Engineer: The target is a DUF4393 domain-containing protein, with this sequence: MDPNQIEAWKNFLPQSTIEYLVNPSARTTGQALDGVATALCWPLLKLRIIQKAKLEQFTKEIREKNKQIPVENRDSSKVGLAVKAIEEARYQLNEDDIRKLYVNLIASTVDNRKNNVVSPRLATVVSQFGPSEAKFLKTIYQQSGQQLPYGQLRLDRGNSYGYTFPAKIAINDNSNIVNSFNSSLDILVSLGVVNDNQSKKLEKSDDKYSTIEKILRITINMAKELESKELNLVHSYINLTDFGHDLCKCIFE

The starting nanobody, numbered sequentially, is: QVQLVESGGGLVQAGGSLRLSCAASGSGFNILSMGWYRQAPGKQRELVAVIFIIGFPKYADSVEGRSTISSDNAKNTVYLQLSSLKPEDTAVYYCNAAAVYTNRDLKADDYWGQGTQVTVSS

Predicted complex (target, then binder):
């Protein structure tokens, strides 16, 4: 912990937390981080921007997650990244899905088993997630192979000319429909977290593509839109980038 | 089984507006469309509005121009906003969902709520 940072925090922290920060060899870094979280969130709590219950939940979650790190793996050399993550998190504590990502990220920054995947940009990327991005990314990460096949119907009039229906439909490993992810997909692509492999078929997923096609054709028929043999399924899939995989290890594990 | 719970009905003055909501609950189903039907005394149940997972809303002629259907797919919930209410809009309004269960047949079945009374007074 930087002495200049400790001096800035003296007025916000309990004396016991200050003692933890200045004597790291006698205490674990995890205990200091819950105190840092309290200090950094205090102005927002005083202004009623965040709820006391949510701050208490956040600090408890940090403490509990950090306890799971074996003592021999606890590493304070990157604690500046933990502080960065706390600073980004304090405006989003009311969003349970986002708060949990930050708790995991903070723990990853002080766990040497994660040193090869932790990087300075992780907190910045997570700060650009809404709940929809978090849920969609988690869905992708939970799939076998961390890949998600999806499809769209297209009315072909010739090679480059036709109309592709905008609805993107995926099927997860539990055979549930995943939809309404167009915006979240664009955001995750722009952040370098996933690849959108448009018009590229994912191997060994024929059953999922068949199910997607049946669902789309049923829906078109229920809407009394034209069903014709000129309608074809565009086979696509989403996978994680290398950065996206590293990010997911830090925020979902 | 899919269970549908309507809310937002009641007594409304002519010229007013209503906002109905319907939430679907249960497990193992995938919703392909949600919508609203209505039935006035002595009349057959008729479509009011429906929205599909592919994003195409459809409206009955009698409410086109004064209604909006929308969905929150994360909550399996559909909303109907109907404005410029007329006494002829008085009916029991039923939520409908077309859904499939995760099995090999993928046959869509209709599910219905118990209905909510809307009464439009002069």
């Amino acid at each position: 912990m930087d002495p200049n940072q400790i001096e800035a925090w003296k007025n916000f922290l309990p004396q016991s937390t200050i003692e933890y920060l200045v004597n790291p060899s006698a205490r674990t870094t995890g205990q200091a981080l819950d105190g840092v979280a309290t200090a950094l969130c205090w102005p927002l709590l005083k202004l009623r921007i965040i709820q006391k219950a949510k701050l208490e939940q956040f600090t408890k979650e940090i403490r509990e997650k950090n306890k799971q790190i074996p003592v021999e793996n606890r590493d304070s050399s990157k604690v500046g990244l933990a502080v960065k993550a706390i600073e980004e998190a304090r405006y989003q504590l009311n969003e349970d899905d986002i708060r949990k990502l930050y708790v995991n990220l903070i723990a990853s920054t002080v766990d040497n088993r994660k040193n090869n995947v932790v990087s300075p940009r992780l907190a910045t990327v997570v700060s650009q997630f809404g709940p929809s991005e978090a849920k969609f990314l988690k869905t992708i990460y939970q799939q076998s192979g961390q890949q998600l096949p999806y499809g769209q119907l297209r009315l072909d009039r010739g090679n480059s000319y036709g109309y592709t229906f905008p609805a993107k439909i995926a099927i997860n490993d539990n055979s549930n429909i995943v939809n309404s992810f167009n915006s979240s997909l664009d955001i995750l692509v722009s952040l370098g977290v996933v690849n959108d492999n448009q018009s590229k078929k994912l191997e060994k997923s024929d059953d999922k593509y068949s199910t997607i096609e049946k669902i789309l054709r049923i829906t078109i028929n229920m809407a009394k839109e034209l069903e014709s043999k000129e309608l074809n399924l565009v086979h696509s899939y989403i996978n994680l980038t290398d950065f996206g995989h590293d990010l997911c290890k830090c925020i979902f594990e | 089984q899919v269970q549908l719970v309507e809310s937002g009905g009641g007594l409304v003055q002519a010229g007013g507006s209503l906002r109905l909501s319907c939430a679907a609950s249960g497990s193992g189903f995938n919703i392909l469309s949600m919508g609203w039907y209505r039935q006035a005394p002595g009349k057959q149940r008729e479509l009011v509005a429906v929205i599909f997972i592919i994003g195409f809303p459809k409206y009955a002629d009698s409410v086109e121009g004064r209604s909006t259907i929308s969905s929150d797919n994360a909550k399996n919930t559909v909303y109907l906003q109907l404005s410029s209410l007329k006494p002829e809009d008085t009916a029991v309004y039923y939520c409908n969902a077309a859904a499939v269960y995760t099995n090999r047949d993928l046959k869509a079945d209709d599910y219905w709520g118990q209905g909510t009374q809307v009464t439009v007074s002069s």

Analyst: Every structure and binding effect discussed here is computed, not measured.

Engineer: What does I53Y do? In CDR2, I53 only grazes the target's I169, N179, I215 and T219.

Analyst: Predicted affinity is far lower, and no reliable complex emerges. Tyrosine may be too bulky for the space between the target's strands and helix.

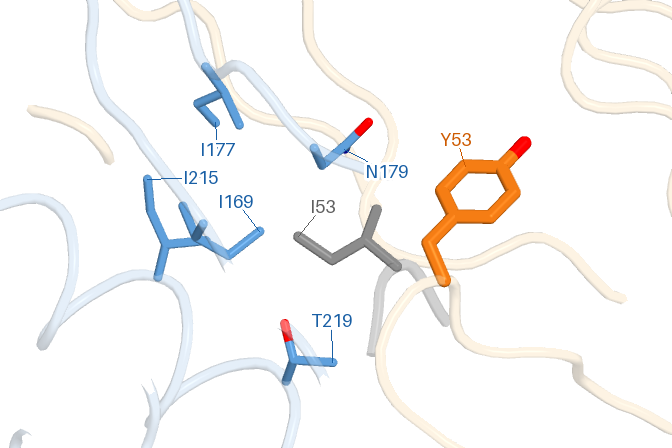
I53Y beside target I169, N179, I215 and T219, with the old side chain gray, the new one orange and target residues blue. Each close-up shows one of several predicted models, with close polar atoms joined by dashes; the discussion ignores those that don't recur across predictions.

Engineer: And L106P? This CDR3 leucine rests on the target helix at T211 and K214.

Analyst: That is predicted to impair binding. Proline meets target I215 instead, probably lacking leucine's reach and restricting the loop.

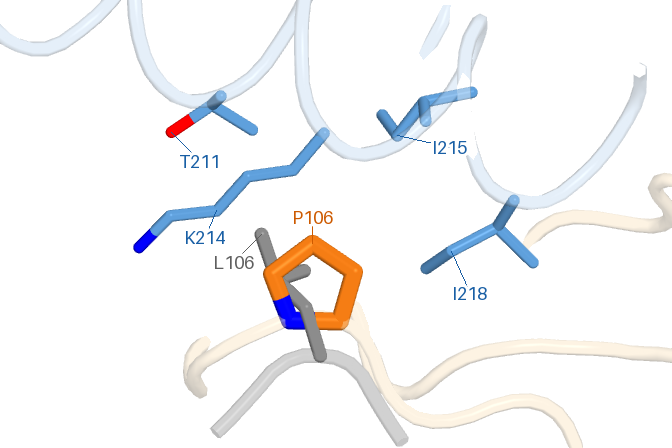
L106P with target T211, K214 and I215.

Engineer: K58 in CDR2 lies against target A223 and hydrogen-bonds to its backbone. What about K58V?

Analyst: The mutant is expected to be a much weaker binder, with no dependable pose. Valine's short side chain cannot donate that hydrogen bond, which may anchor CDR2.

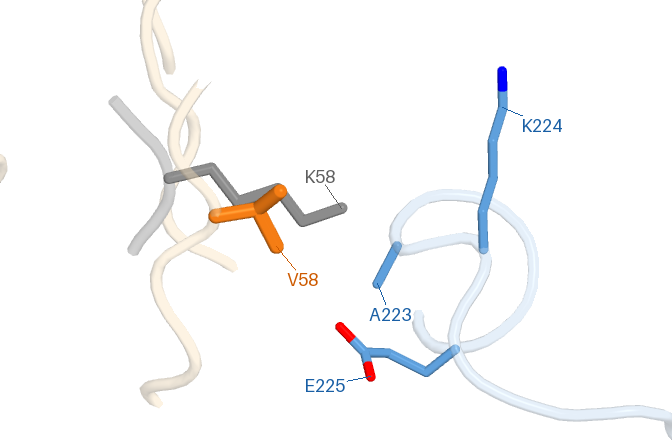
K58V with target A223 and E225.

Engineer: F52, also in CDR2, covers target T219, M222 and A223. How does F52Y fare?

Analyst: Predicted affinity is higher, and it becomes the best design so far. Tyrosine keeps a flat ring against the same helical patch. The contacts don't explain what its hydroxyl adds.

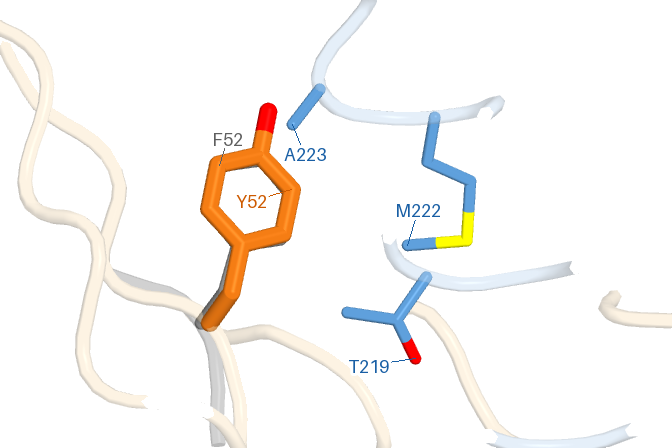
F52Y with target T219, M222 and A223.

Engineer: On that background, what about N30H+Y52W? N30 in CDR1 touches target N176 and I177, hydrogen-bonding to the latter's backbone, while Y52 covers its helical patch.

Analyst: The pair is far inferior by the score and has no convincing placement. Histidine might break the strand contact, or tryptophan might crowd the helix; the effects can't be separated.

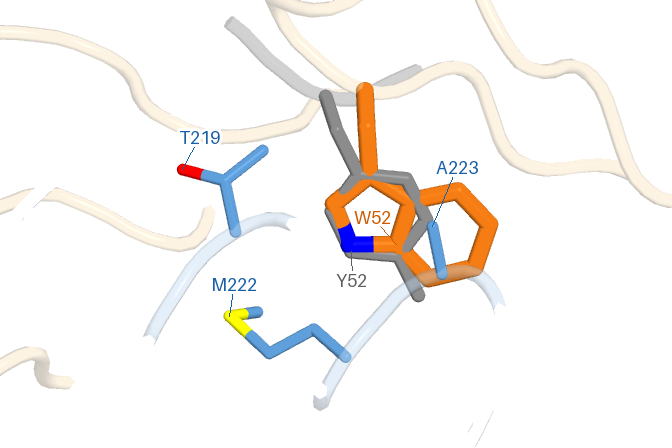
Y52W with target T219, M222 and A223.

Engineer: And I54L+K58W? I54 in CDR2 contacts target A167, T219 and I220. K58 holds target A223 and now forms a salt bridge with E225.

Analyst: These are predicted to impair binding severely, leaving the pose uncertain. Losing lysine's charge and reach is a plausible cause, given K58V, but this mutant says little about leucine alone.

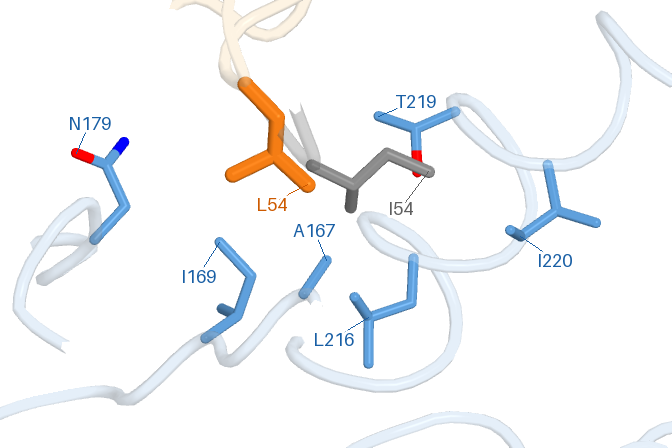
I54L with target A167, L216, T219 and I220.

Engineer: What happens with F56L? That CDR2 ring touches target F165 and E225.

Analyst: Predicted affinity is about the same, so F56 stays. Leucine keeps the E225 contact and loses F165, suggesting that the contact between the rings contributes little.

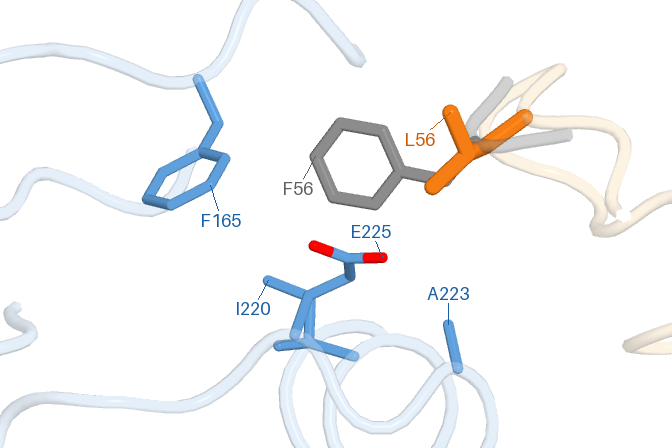
F56L with target F165 and E225.

Engineer: How about N30R+I54V? N30 bonds to the backbone of target I177, and I54 sits against target A167, T219 and I220.

Analyst: The mutant is predicted to bind much more weakly, and no trustworthy pose is found. Arginine could be too long for the strand contact, or valine too small for its hydrophobic site. Neither is isolated.

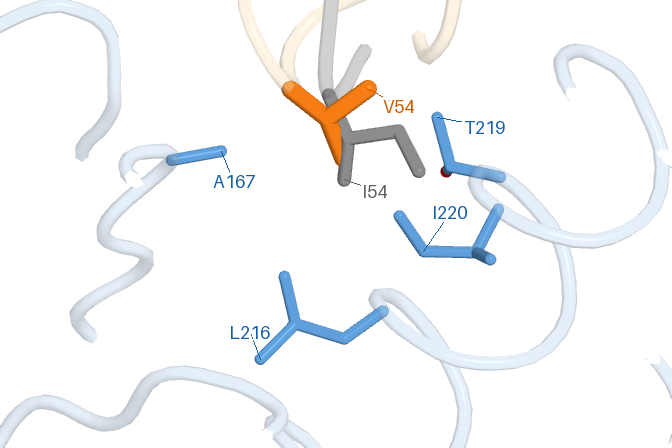
I54V with target A167, T219 and I220.

Engineer: And I54L+A108V? I54 has those same neighbors, while A108 in CDR3 just brushes target I218 and M222.

Analyst: Together they are predicted to improve binding, giving the best design so far. L54 trades target A167 for L216, keeping T219 and I220, and V108 meets M222. Binder F56 gains target A223 and binder T102 gains I215, while L32 leaves I218 and K58 nestles less against A223. Better hydrophobic fit may explain the result, though neither substitution earns the credit alone. Leucine's tolerance here also points to K58W as the earlier problem.

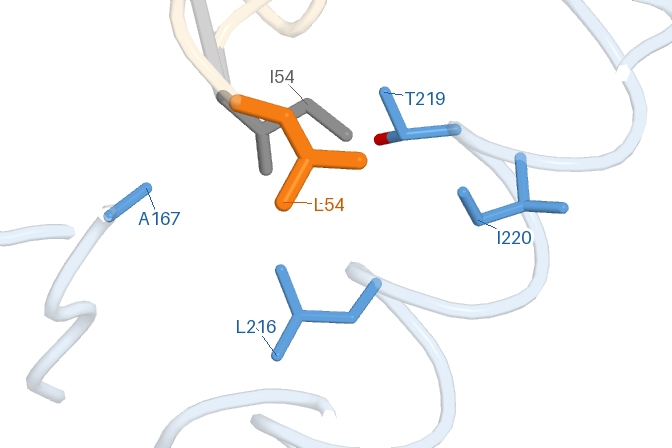
I54L with target A167, L216, T219 and I220.

Engineer: With both kept, what about Y52I+A98V? Y52 covers target T219, M222 and A223, and A98 in CDR3 skims M222.

Analyst: Predicted affinity falls sharply. I52 touches the same residues and V98 reaches M222, but binder L32 loses M222, L54 loses I220, and K58 loses its hydrogen bond to A223. New contacts from L54 to target A167 and L106 to T211 don't compensate. The two branched side chains may shift how the binder sits on the helix.

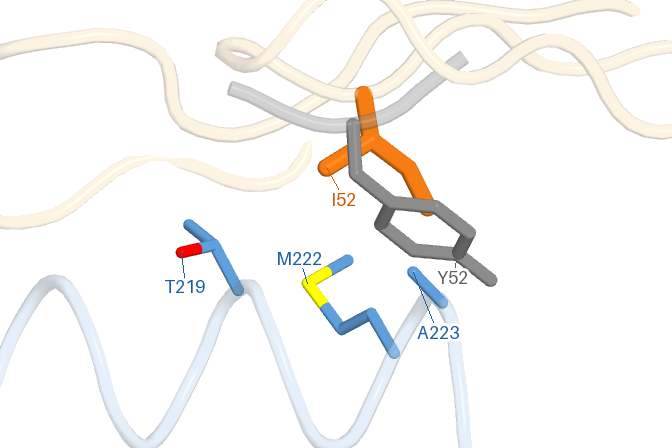
Y52I with target T219, M222 and A223.

Engineer: L32 in CDR1 leans on target M222. What does L32P do?

Analyst: It is expected to be a far weaker binder, without a credible pose. Proline probably sacrifices the hydrophobic contact and may distort CDR1.

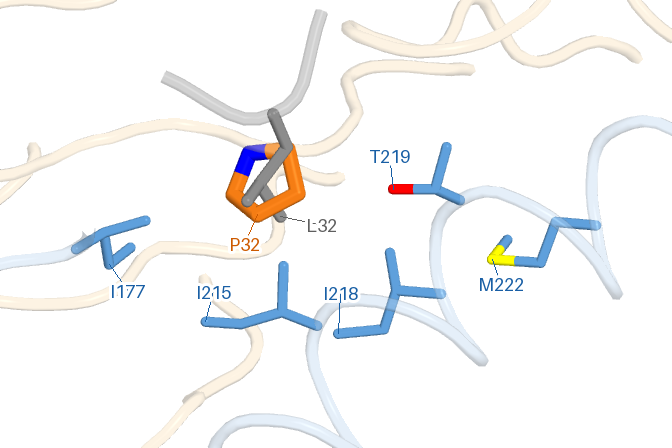
L32P with target I218 and M222.

Engineer: And T102H? This CDR3 threonine touches target S175, T211 and I215, and hydrogen-bonds to the S175 backbone.

Analyst: The two are comparable by the score, so T102 remains. Histidine stays against S175 and hydrogen-bonds to N176 instead, perhaps offsetting the lost contacts.

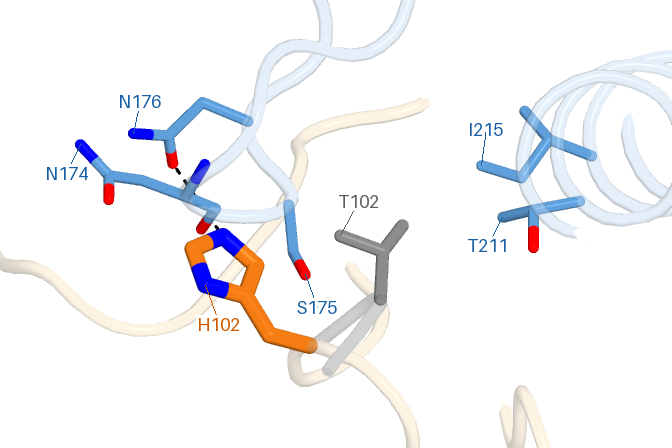
T102H with target S175, N176, T211 and I215.

Engineer: What about Y52M alone, where the ring covers target T219, M222 and A223?

Analyst: Binding is predicted to be much weaker, with no settled placement. Flexible methionine is hydrophobic too, so the patch seems to favor the flat shape of a six-membered ring.

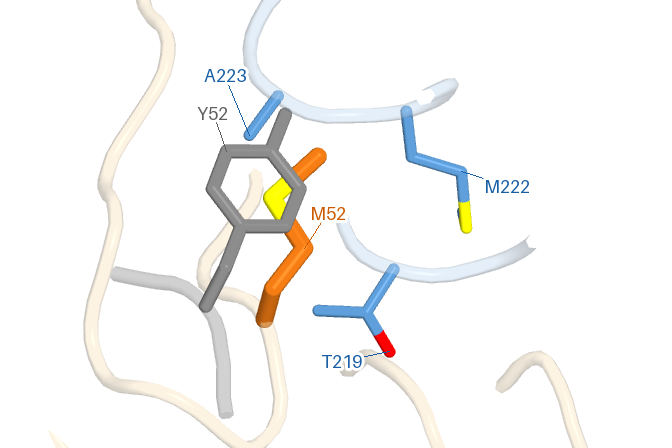
Y52M with target T219, M222 and A223.

Engineer: S33 in CDR1 has only a glancing contact with target M222. How does S33M do?

Analyst: It is inferior by the score. Methionine gets no better hold on M222, binder V108 loses that residue, and K58 loses both its hydrogen bond and its salt bridge. The added bulk may displace neighboring loops.

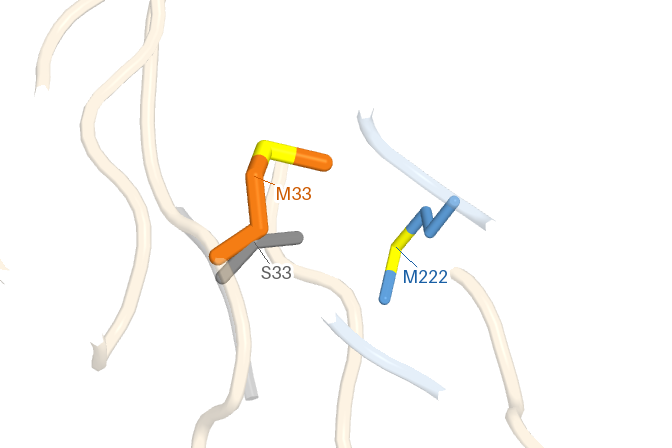
S33M with target M222.

Engineer: And I53V+D105E? I53 now sits against target I169, I177 and T219, while D105 in CDR3 has no lasting target contact.

Analyst: Predicted affinity is much lower. V53 keeps T219 and meets N179, with a backbone hydrogen bond, but loses both isoleucines. E105 makes no stable contact either. Binder L54 gains target A167, and T102 loses I215. Poorer hydrophobic filling at 53 is plausible, although an indirect effect of D105E remains possible.

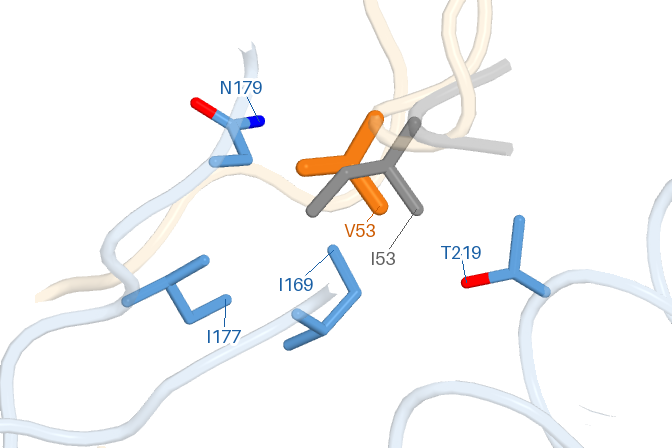
I53V with target I169, I177, N179 and T219.

Engineer: What about S33L, replacing the serine that grazes target M222?

Analyst: It is predicted to impair binding greatly, and the complex cannot be placed reliably. Together with S33M, this suggests there is little room here, especially for a branched side chain.

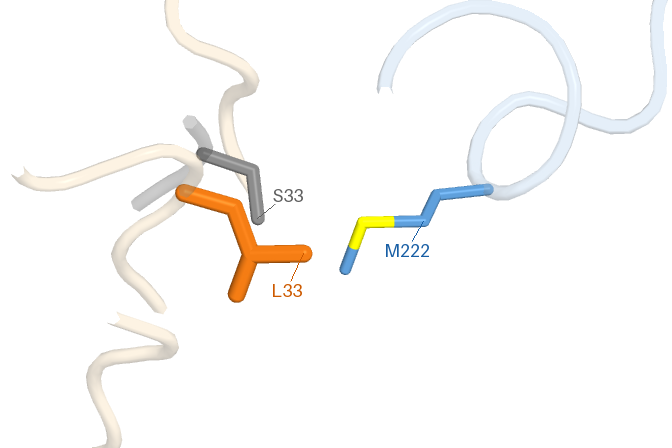
S33L with target M222.

Engineer: And N103T? This CDR3 asparagine only lightly touches target S175.

Analyst: The mutant is predicted to bind more tightly and is carried forward. T103 contacts target I171, S175, N176, I177 and I215, with hydrogen bonds to the S175 backbone, including one from its own backbone. Binder R104 gains a hydrogen bond to S175, N30 gains one to N176, and L54 reaches F165, while T102 lets go of S175 and I215. Threonine favors extended backbones and offers both a methyl and a hydroxyl, which probably suits this partly hydrophobic strand edge.

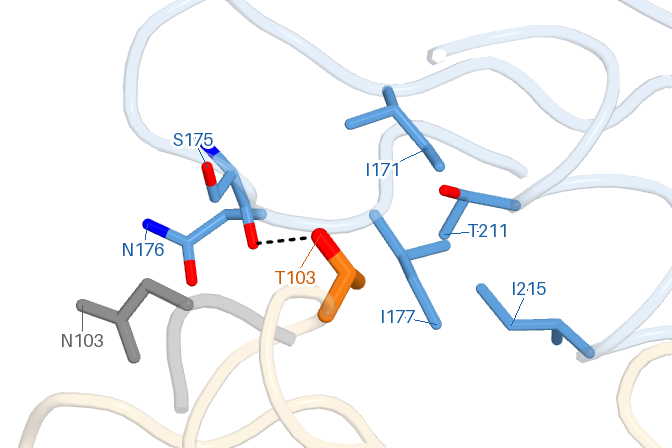
N103T with target I171, S175, N176, I177 and I215, the old binder overlaid on the new pose.

Engineer: Which design is best overall?

Analyst: The one with F52Y+I54L+N103T+A108V. Its predicted affinity is far higher than the starting design's, and its interface is modelled with confidence: QVQLVESGGGLVQAGGSLRLSCAASGSGFNILSMGWYRQAPGKQRELVAVIYILGFPKYADSVEGRSTISSDNAKNTVYLQLSSLKPEDTAVYYCNAAAVYTTRDLKVDDYWGQGTQVTVSS

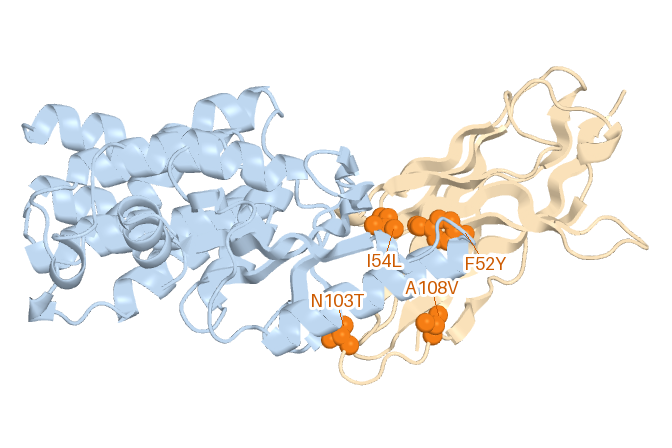
The final complex, with the target pale blue, the binder pale orange and the side chains changed from the start as orange spheres.

Engineer: What does this target want from a binder?

Analyst: The predictions favor hydrophobic coverage of its helix from I215 to A223, with polar anchors on either side. On the binder, that means tyrosine at 52, isoleucine at 53 bridging strands and helix, and leucines at 32 and 106. L54 and V108 are supported only as a pair, and V108 is not among the final model's main contacts.

At one side, K58 supplies a long, positive side chain for the target's A223 backbone and E225. At the other, T103, N30 and R104 hydrogen-bond along the target strand from S175 to I177, with framework N73 reaching target S180.

Binder positions 56 and 102 tolerate some change. The predictions argue against bulk at 33, tyrosine at 53, proline at 32 or 106, losing the ring at 52, and replacing the lysine at 58 with a hydrophobic residue.